# Editing a nanobody against a bacterial DUF2283 domain-containing protein

Target: MTIEYSKEADAIYVYFKEEFVAKSKEIEDGVVIDFDEKGQLIGIEVLDVSQRFSLSDIVNVNIENLPVEAVSK

Starting nanobody (both chains are numbered sequentially): EVQLQASGGGLVQAGGSLRLSCAASGRTFSIKNMAWFRQAPGKEREFVTAIDWIDGSTSYTDSVKGRFTISRDNAKNTVYLEMNSLKPEDTAVYYCATALFRHNLDNFKESEADYWGQGTQVTVSS

Co-folded model of the target and the binder:
Amino acid sequence: MTIEYSKEADAIYVYFKEEFVAKSKEIEDGVVIDFDEKGQLIGIEVLDVSQRFSLSDIVNVNIENLPVEAVSK
Amino acid sequence: EVQLQASGGGLVQAGGSLRLSCAASGRTFSIKNMAWFRQAPGKEREFVTAIDWIDGSTSYTDSVKGRFTISRDNAKNTVYLEMNSLKPEDTAVYYCATALFRHNLDNFKESEADYWGQGTQVTVSS
Repeated sequence: MTIEYSKEADAIYVYFKEEFVAKSKEIEDGVVIDFDEKGQLIGIEVLDVSQRFSLSDIVNVNIENLPVEAVSK
Repeated sequence: EVQLQASGGGLVQAGGSLRLSCAASGRTFSIKNMAWFRQAPGKEREFVTAIDWIDGSTSYTDSVKGRFTISRDNAKNTVYLEMNSLKPEDTAVYYCATALFRHNLDNFKESEADYWGQGTQVTVSS
């Protein structure tokens, strides 16, 4: 999983997969979900990030309650 | 990281045509927009045209509408610029650029491009 930020776009992008985007859906203003050819999730783009969050709120990523077997696979 | 290779420039008579290509390599799955800019001698680099990599929508600066066409070949990770009815004022170095985030194509700014090609010279003689 890769998280990218752009000051110029005022956006973050979360990649779950590194695949070509075949379809996109804006589920609300400034939130776009990207899908592959099979309709599986690739990533999520969030626009207007500076108006939604402080950067200190999003630079710290915590993944809590990960199962041991999921991490080891 | 995306690398861009622009090609297809040259010398052409006014009224002539050229086809520019811009091939992308590297993390090409991340491309959202591709654009062409140009810089004439002694002038600032200006927007020419852009295409949305996903839905194929396009935008053109007014001075090239009806003469230039941007297109994409997603299988080859390549965009093209078909330039017809060329004028001496089209003389410039043409740069391809890419953005990894979604931008408004009608107001696509130079600062919004994440990676740039080296440019290709187009010279239109009168």

All structures and binding changes here come from computational prediction, not measurement.

## Ile54→Tyr + Glu112→Tyr

Q: The binder's Ile54 (CDR2) rests against target Val21, and its Glu112 (CDR3) grazes target Glu8. Would Ile54→Tyr + Glu112→Tyr make a stronger or weaker candidate than our first template, the starting design?

A: Weaker, the prediction says, and the mutant has no reliable docked position. A tyrosine may be too bulky beside Val21, though this pair cannot separate the edits.

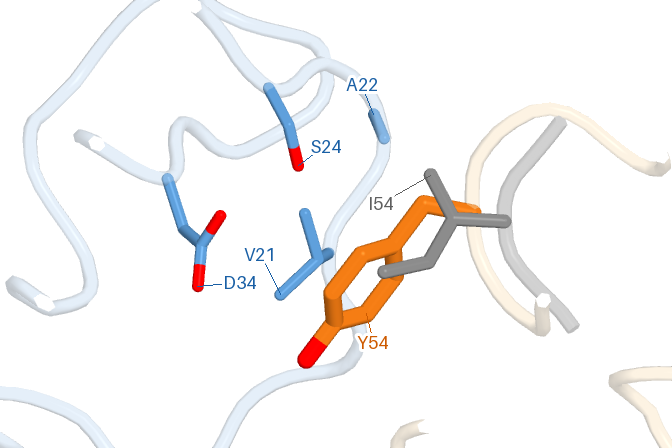
Ile54→Tyr near target Val21, Ala22, Ser24 and Asp34, with the old side chain gray, the new one orange and target residues blue. Dashes in these pictures mark polar contacts in a single prediction; the text goes by what most predictions agree on, which may be fewer bonds.

## Ser30→Leu + Phe101→His

Q: Ser30 (CDR1) brushes target Tyr15, while Phe101 (CDR3) lies against the target's Glu4, Tyr5, Ser6, Ala9, Ala11, Ile12 and Tyr13. Any binding benefit from Ser30→Leu + Phe101→His?

A: None. It is a major predicted liability, with no convincing complex. Histidine is more polar than phenylalanine and may suit that patch poorly, but leucine could also contribute.

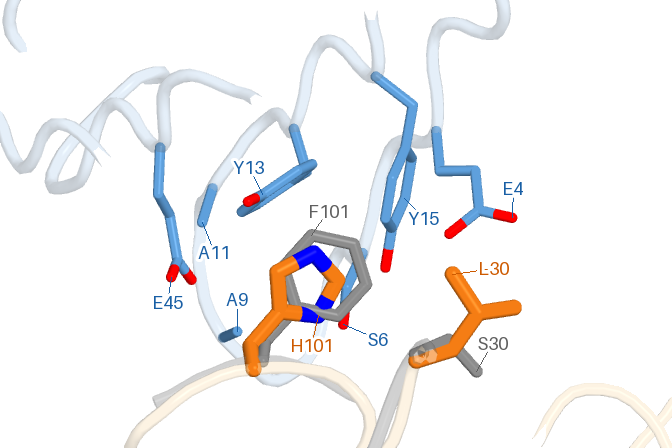
Ser30→Leu + Phe101→His laid onto the template's pose, near target Ala11, Tyr13 and Tyr15.

## Arg102→Gln

Q: Arg102 (CDR3) forms salt bridges with target Asp34 and Glu45, hydrogen-bonds to target Ser24, and leans on target Val32. It also contacts Glu45 through packing and a backbone hydrogen bond. If we make Arg102→Gln, do we lose affinity?

A: Yes, predicted affinity falls sharply, and the docking becomes uncertain. Glutamine is shorter and neutral, so it probably cannot replace arginine between those acids.

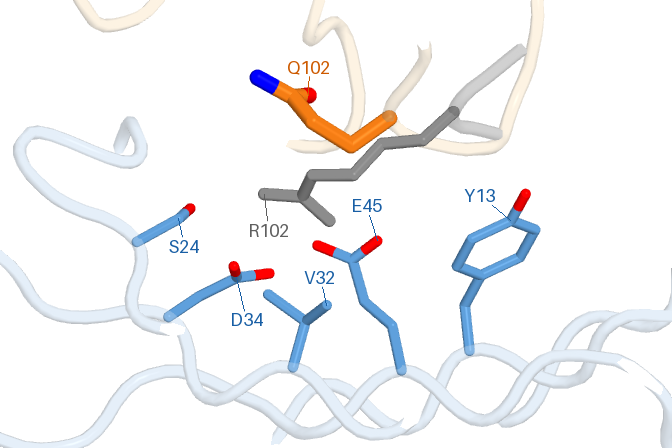
Arg102→Gln among target Ser24, Val32, Asp34 and Glu45.

## Lys32→Asn + Phe101→Tyr

Q: Lys32 (CDR1) lies against target Tyr13 and hydrogen-bonds to target Tyr15, and Phe101 covers the patch around target Ala11. Does Lys32→Asn + Phe101→Tyr hurt or help binding?

A: It hurts badly in the model, leaving no trustworthy arrangement. Asparagine may fall short of the target's tyrosines, or the added hydroxyl may fit poorly.

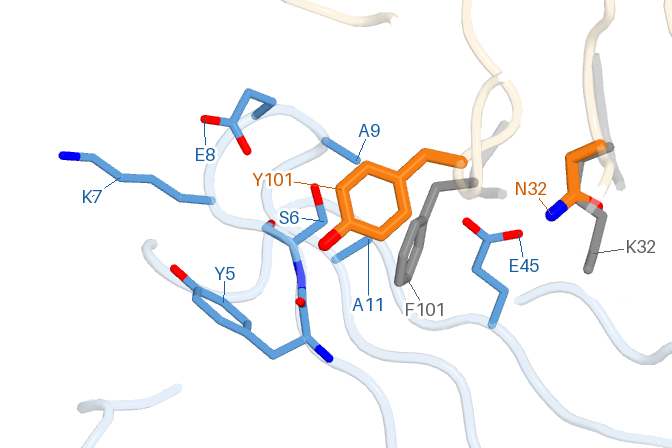
Lys32→Asn + Phe101→Tyr laid onto the template's pose, near target Tyr5, Ser6, Ala9 and Ala11.

## Ile54→Gly

Q: Ile54 sits against Val21, in a target loop. Does Ile54→Gly give the target a stronger partner than the template?

A: Yes, a stronger predicted partner, and it becomes the template. Gly54 lightly touches the target from Val21 to Ser24. Binder Arg27 loses its salt bridge to target Glu18, and binder Phe29 leaves target Phe20. Despite these losses, removing the side chain may help by letting CDR2 settle against the target's strand.

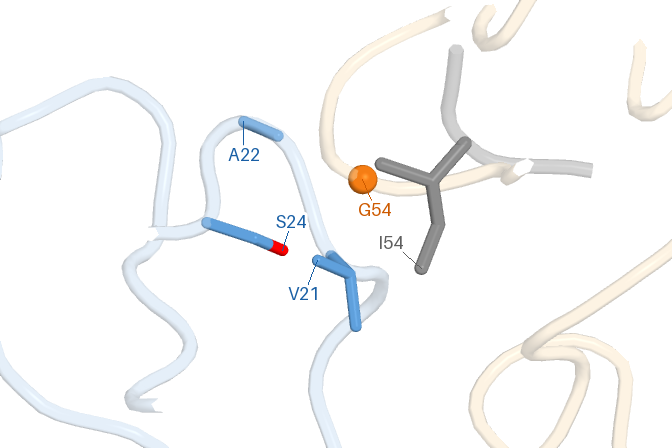
Ile54→Gly beside target Val21, Ala22 and Ser24.

## Asp52→Ser + Asp55→Gly

Q: In CDR2, Asp52 has no lasting target contact and Asp55 only skims target Ser24. True or false: with Asp52→Ser + Asp55→Gly, the binder no longer binds as well as the template.

A: True, predicted binding is far poorer, with no settled docking. The contacts don't explain this; perhaps the aspartates help shape the loop.

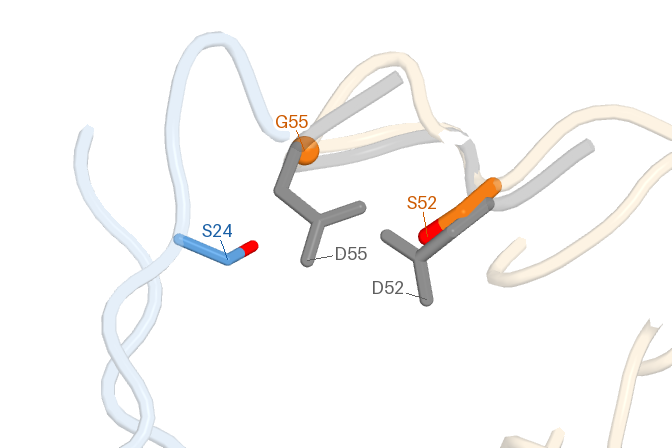
Asp52→Ser + Asp55→Gly near target Ser24.

## Ser111→Thr + Glu112→Leu

Q: In CDR3, Ser111 grazes target Glu8, while Glu112 now has no steady partner. Would Ser111→Thr + Glu112→Leu be a stronger or weaker candidate?

A: Neither; it is predicted to be about equivalent, so the template stays. Thr111 loses the faint Glu8 contact and Leu112 picks it up. Both positions seem peripheral.

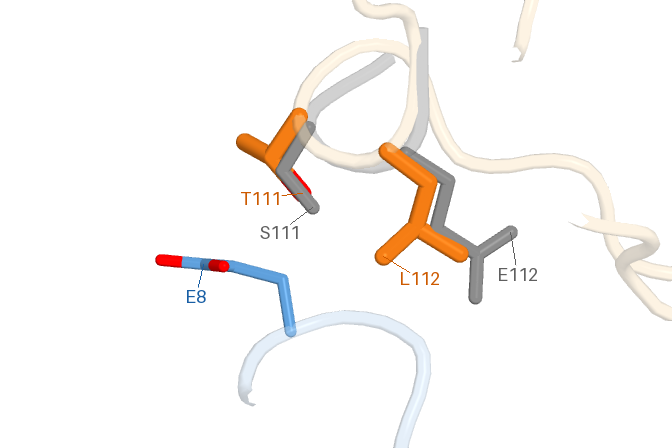
Ser111→Thr + Glu112→Leu near target Glu8.

## Asp55→Trp + Arg102→Lys

Q: Asp55 brushes target Ser24, and Arg102 bridges target Asp34 and Glu45. Any binding benefit from Asp55→Trp + Arg102→Lys?

A: None. The predicted cost is large, and no dependable complex emerges. Lysine keeps the charge but lacks arginine's broad, hydrogen-bonding tip, which may matter here. The bulky tryptophan could equally be responsible.

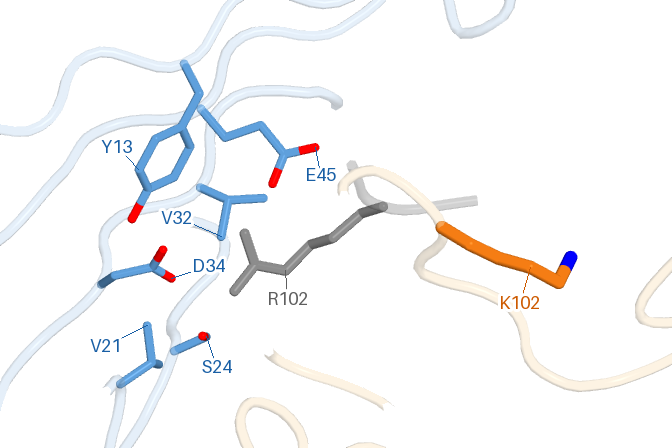
Arg102→Lys near target Ser24, Val32, Asp34 and Glu45.

## Phe29→Tyr + Ser30→Ala

Q: In CDR1, Phe29 rests on target Tyr15, Glu18 and Glu19, and Ser30 just reaches Tyr15. If we make Phe29→Tyr + Ser30→Ala, do we lose affinity?

A: No, we gain predicted affinity, and both edits join the template. Tyr29 keeps the same neighbors, while Ala30 sits more firmly against Tyr15. A methyl group may suit that ring, and a hydroxyl may suit the acidic loop, but neither edit is tested alone.

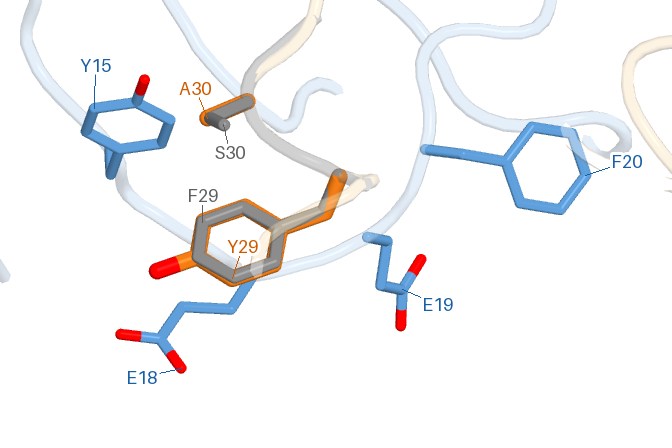
Phe29→Tyr + Ser30→Ala beside target Tyr15, Glu18, Glu19 and Phe20.

## Asn33→Gln + Ala113→Val

Q: Neither Asn33 (CDR1) nor Ala113 (CDR3) consistently touches the target. Does Asn33→Gln + Ala113→Val hurt or help binding?

A: It helps in the model, and both edits are carried forward. Neither new residue makes steady contact. However, the binder's framework Asn74 gains a hydrogen bond to the backbone of target Val21, and its His103 (CDR3) now rests on target Glu8. The effect is probably indirect, perhaps through how the loops sit.

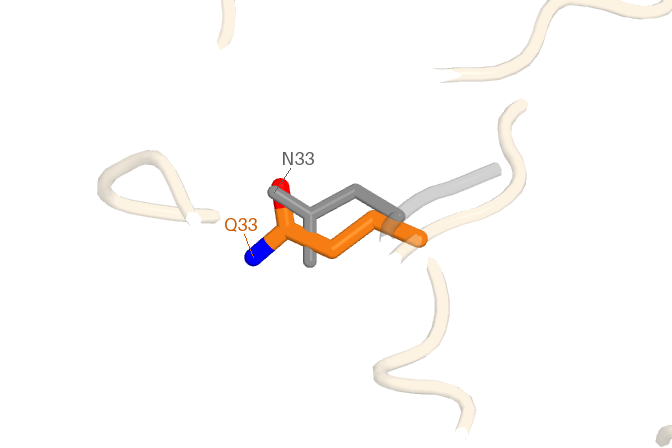
Asn33→Gln, with no target residue close enough to draw.

## Tyr29→Lys + Arg102→Gln

Q: Tyr29 lies against target Tyr15, Glu18 and Glu19, and Arg102 pairs with target Asp34 and Glu45. Does Tyr29→Lys + Arg102→Gln give the target a stronger partner?

A: No, a much weaker predicted one that cannot be placed with confidence. Arg102→Gln was already very costly alone, so we learn only that Lys29 fails to rescue it.

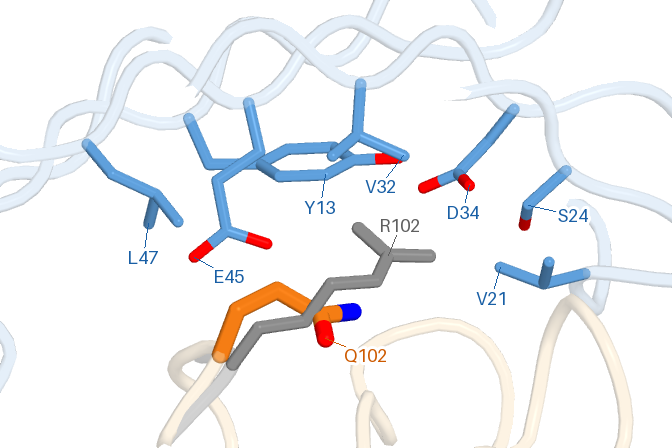
Arg102→Gln laid onto the template's pose, near target Ser24, Asp34 and Glu45.

## Gly54→Pro + Ser111→Tyr

Q: In the current template, Gly54 makes a backbone-to-backbone hydrogen bond with target Ser24, and Ser111 skims target Glu8. True or false: with Gly54→Pro + Ser111→Tyr, the binder no longer binds as well.

A: True, it is predicted to bind less well. Pro54 rests on target Val21 without the Ser24 bond, and binder Asn74 loses its bond to Val21. Tyr111 still only skims Glu8. Proline, rigid and lacking a backbone NH, is the likelier cause.

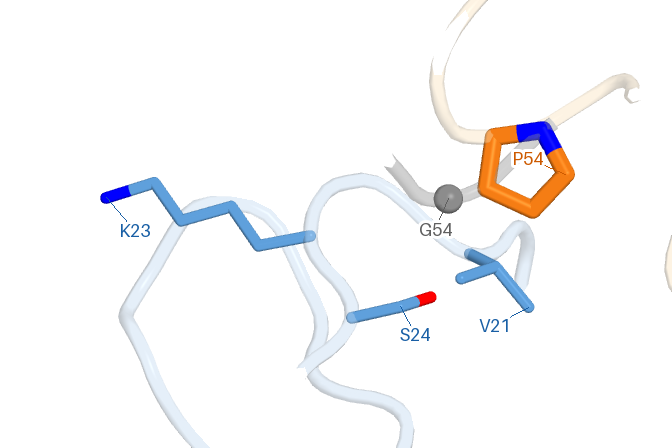
Gly54→Pro beside target Val21, Lys23 and Ser24.

## Phe101→Asn

Q: Phe101 covers its patch around target Ala11 and Tyr13 and now also reaches target Glu45. Would Phe101→Asn be a stronger or weaker candidate?

A: Much weaker, by prediction, with no credible docking. This edit isolates the position, and a small polar amide probably cannot replace the ring's broad nonpolar surface.

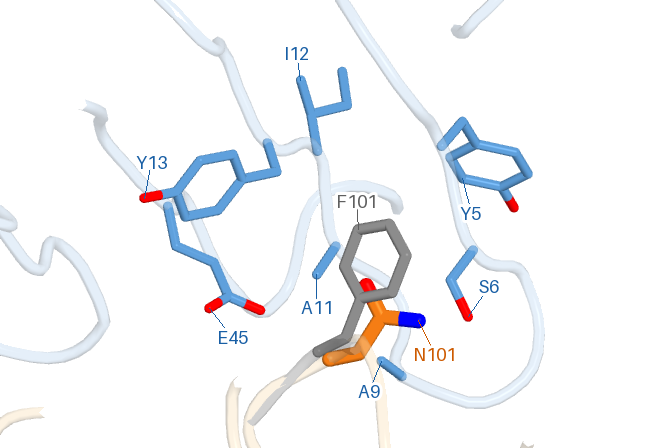
Phe101→Asn laid onto the template's pose, near target Ser6, Ala11, Ile12 and Tyr13.

## Glu112→Tyr

Q: Glu112 has no regular contact with the target. Any binding benefit from Glu112→Tyr?

A: No predicted benefit and no harm, so the template stands. Tyr112 leans on target Glu8, apparently to little effect. This points to Tyr54 as the problem in the first mutant, although the template has since changed.

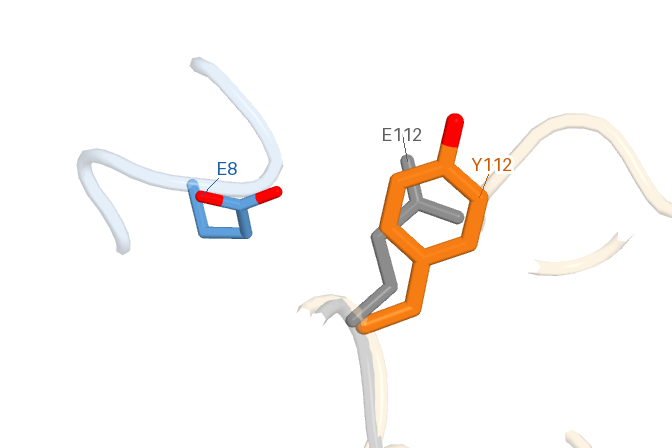
Glu112→Tyr beside target Glu8.

## Phe101→Tyr + Arg102→Glu

Q: Phe101 spreads over the target strands around Ala11, and Arg102 engages target Asp34 and Glu45. If we make Phe101→Tyr + Arg102→Glu, do we lose affinity?

A: Yes, predicted affinity drops steeply, and the complex is no longer well defined. Glutamate would face two acids, a likely repulsion that obscures any effect of the tyrosine.

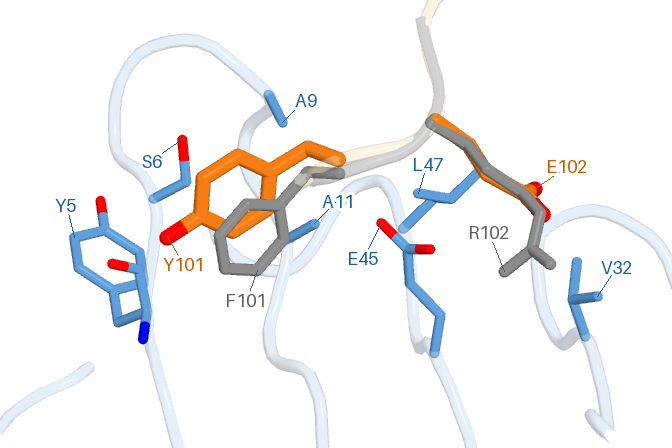
Phe101→Tyr + Arg102→Glu laid onto the template's pose, near target Ser6, Ala11, Val32 and Glu45.

## Gly54→Asp

Q: Gly54 pairs its backbone with that of target Ser24. Does Gly54→Asp hurt or help binding?

A: It hurts greatly in the model. Asp54 touches target Val21 and hydrogen-bonds to Ser24, but sits close to the like charge of target Asp34. Binder Thr28 gains contact with target Phe20, yet binder Asn74 loses Phe20 and Val21, and binder Lys32 loses its bond to target Tyr15. Repulsion probably adds to the cost of having a side chain here.

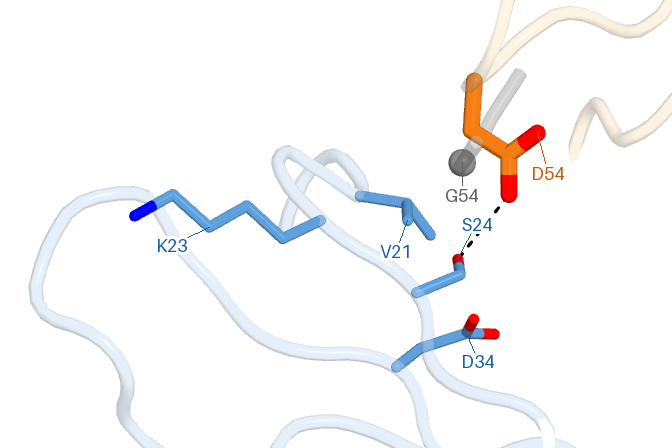
Gly54→Asp near target Val21, Lys23, Ser24 and Asp34.

## Tyr29→Trp

Q: Tyr29 nestles against target Tyr15, Glu18 and Glu19. Does Tyr29→Trp give the target a stronger partner?

A: No, a weaker predicted one. Trp29 keeps those neighbors, but binder Asn74 lets go of target Phe20 and Val21, and binder His103 leaves target Glu8. The larger ring may nudge the whole binder out of place.

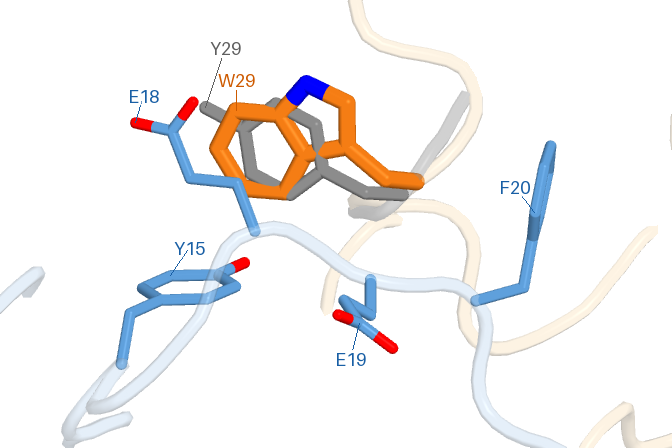
Tyr29→Trp beside target Tyr15, Glu18, Glu19 and Phe20.

## Ala30→Ile + Arg102→Tyr

Q: Ala30 rests on target Tyr15, and Arg102 links target Ser24, Asp34 and Glu45. True or false: with Ala30→Ile + Arg102→Tyr, the binder no longer binds as well.

A: True, predicted binding is far worse, with no reliable placement. Losing the salt bridges is probably enough, though isoleucine might also crowd Tyr15.

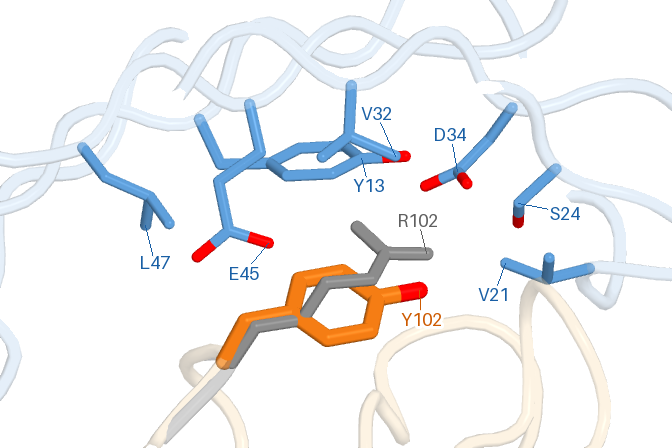
Arg102→Tyr laid onto the template's pose, near target Ser24, Val32, Asp34 and Glu45.

## What this target wants

The best design carries Phe29→Tyr + Ser30→Ala + Asn33→Gln + Ile54→Gly + Ala113→Val. It is predicted to bind far better than the start, with a confidently modelled interface.

Final nanobody: EVQLQASGGGLVQAGGSLRLSCAASGRTYAIKQMAWFRQAPGKEREFVTAIDWGDGSTSYTDSVKGRFTISRDNAKNTVYLEMNSLKPEDTAVYYCATALFRHNLDNFKESEVDYWGQGTQVTVSS

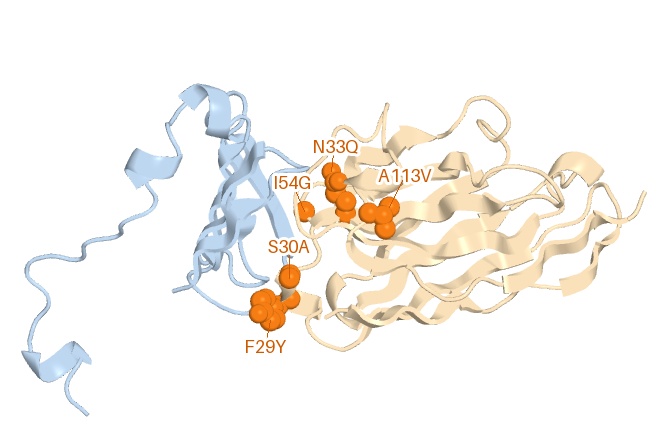
The final complex, with the target pale blue, the binder pale orange and the changed side chains as orange spheres.

The predictions favor two CDR3 anchors: the nonpolar ring of Phe101 on the target patch around Ala11 and Tyr13, and the positive charge of Arg102 between target Asp34 and Glu45. Every mutant altering either fares far worse, although only Phe101→Asn and Arg102→Gln are tested alone.

In CDR2 they favor glycine at 54, whose backbone pairs with target Ser24. In CDR1 they favor Tyr29 with a small Ala30 against target Tyr15, alongside Lys32 on the target's tyrosines and Arg27 paired with target Glu4. Framework Asn74 and Ala75 rest on target Phe20, and His103 covers target Glu8 and Ala9. Gln33 with Val113 seems to help indirectly, while binder positions 111 and 112 look tolerant.

The predictions argue against replacing either anchor, enlarging Tyr29 to tryptophan, removing Asp52 and Asp55 together, or putting bulk or negative charge at binder position 54.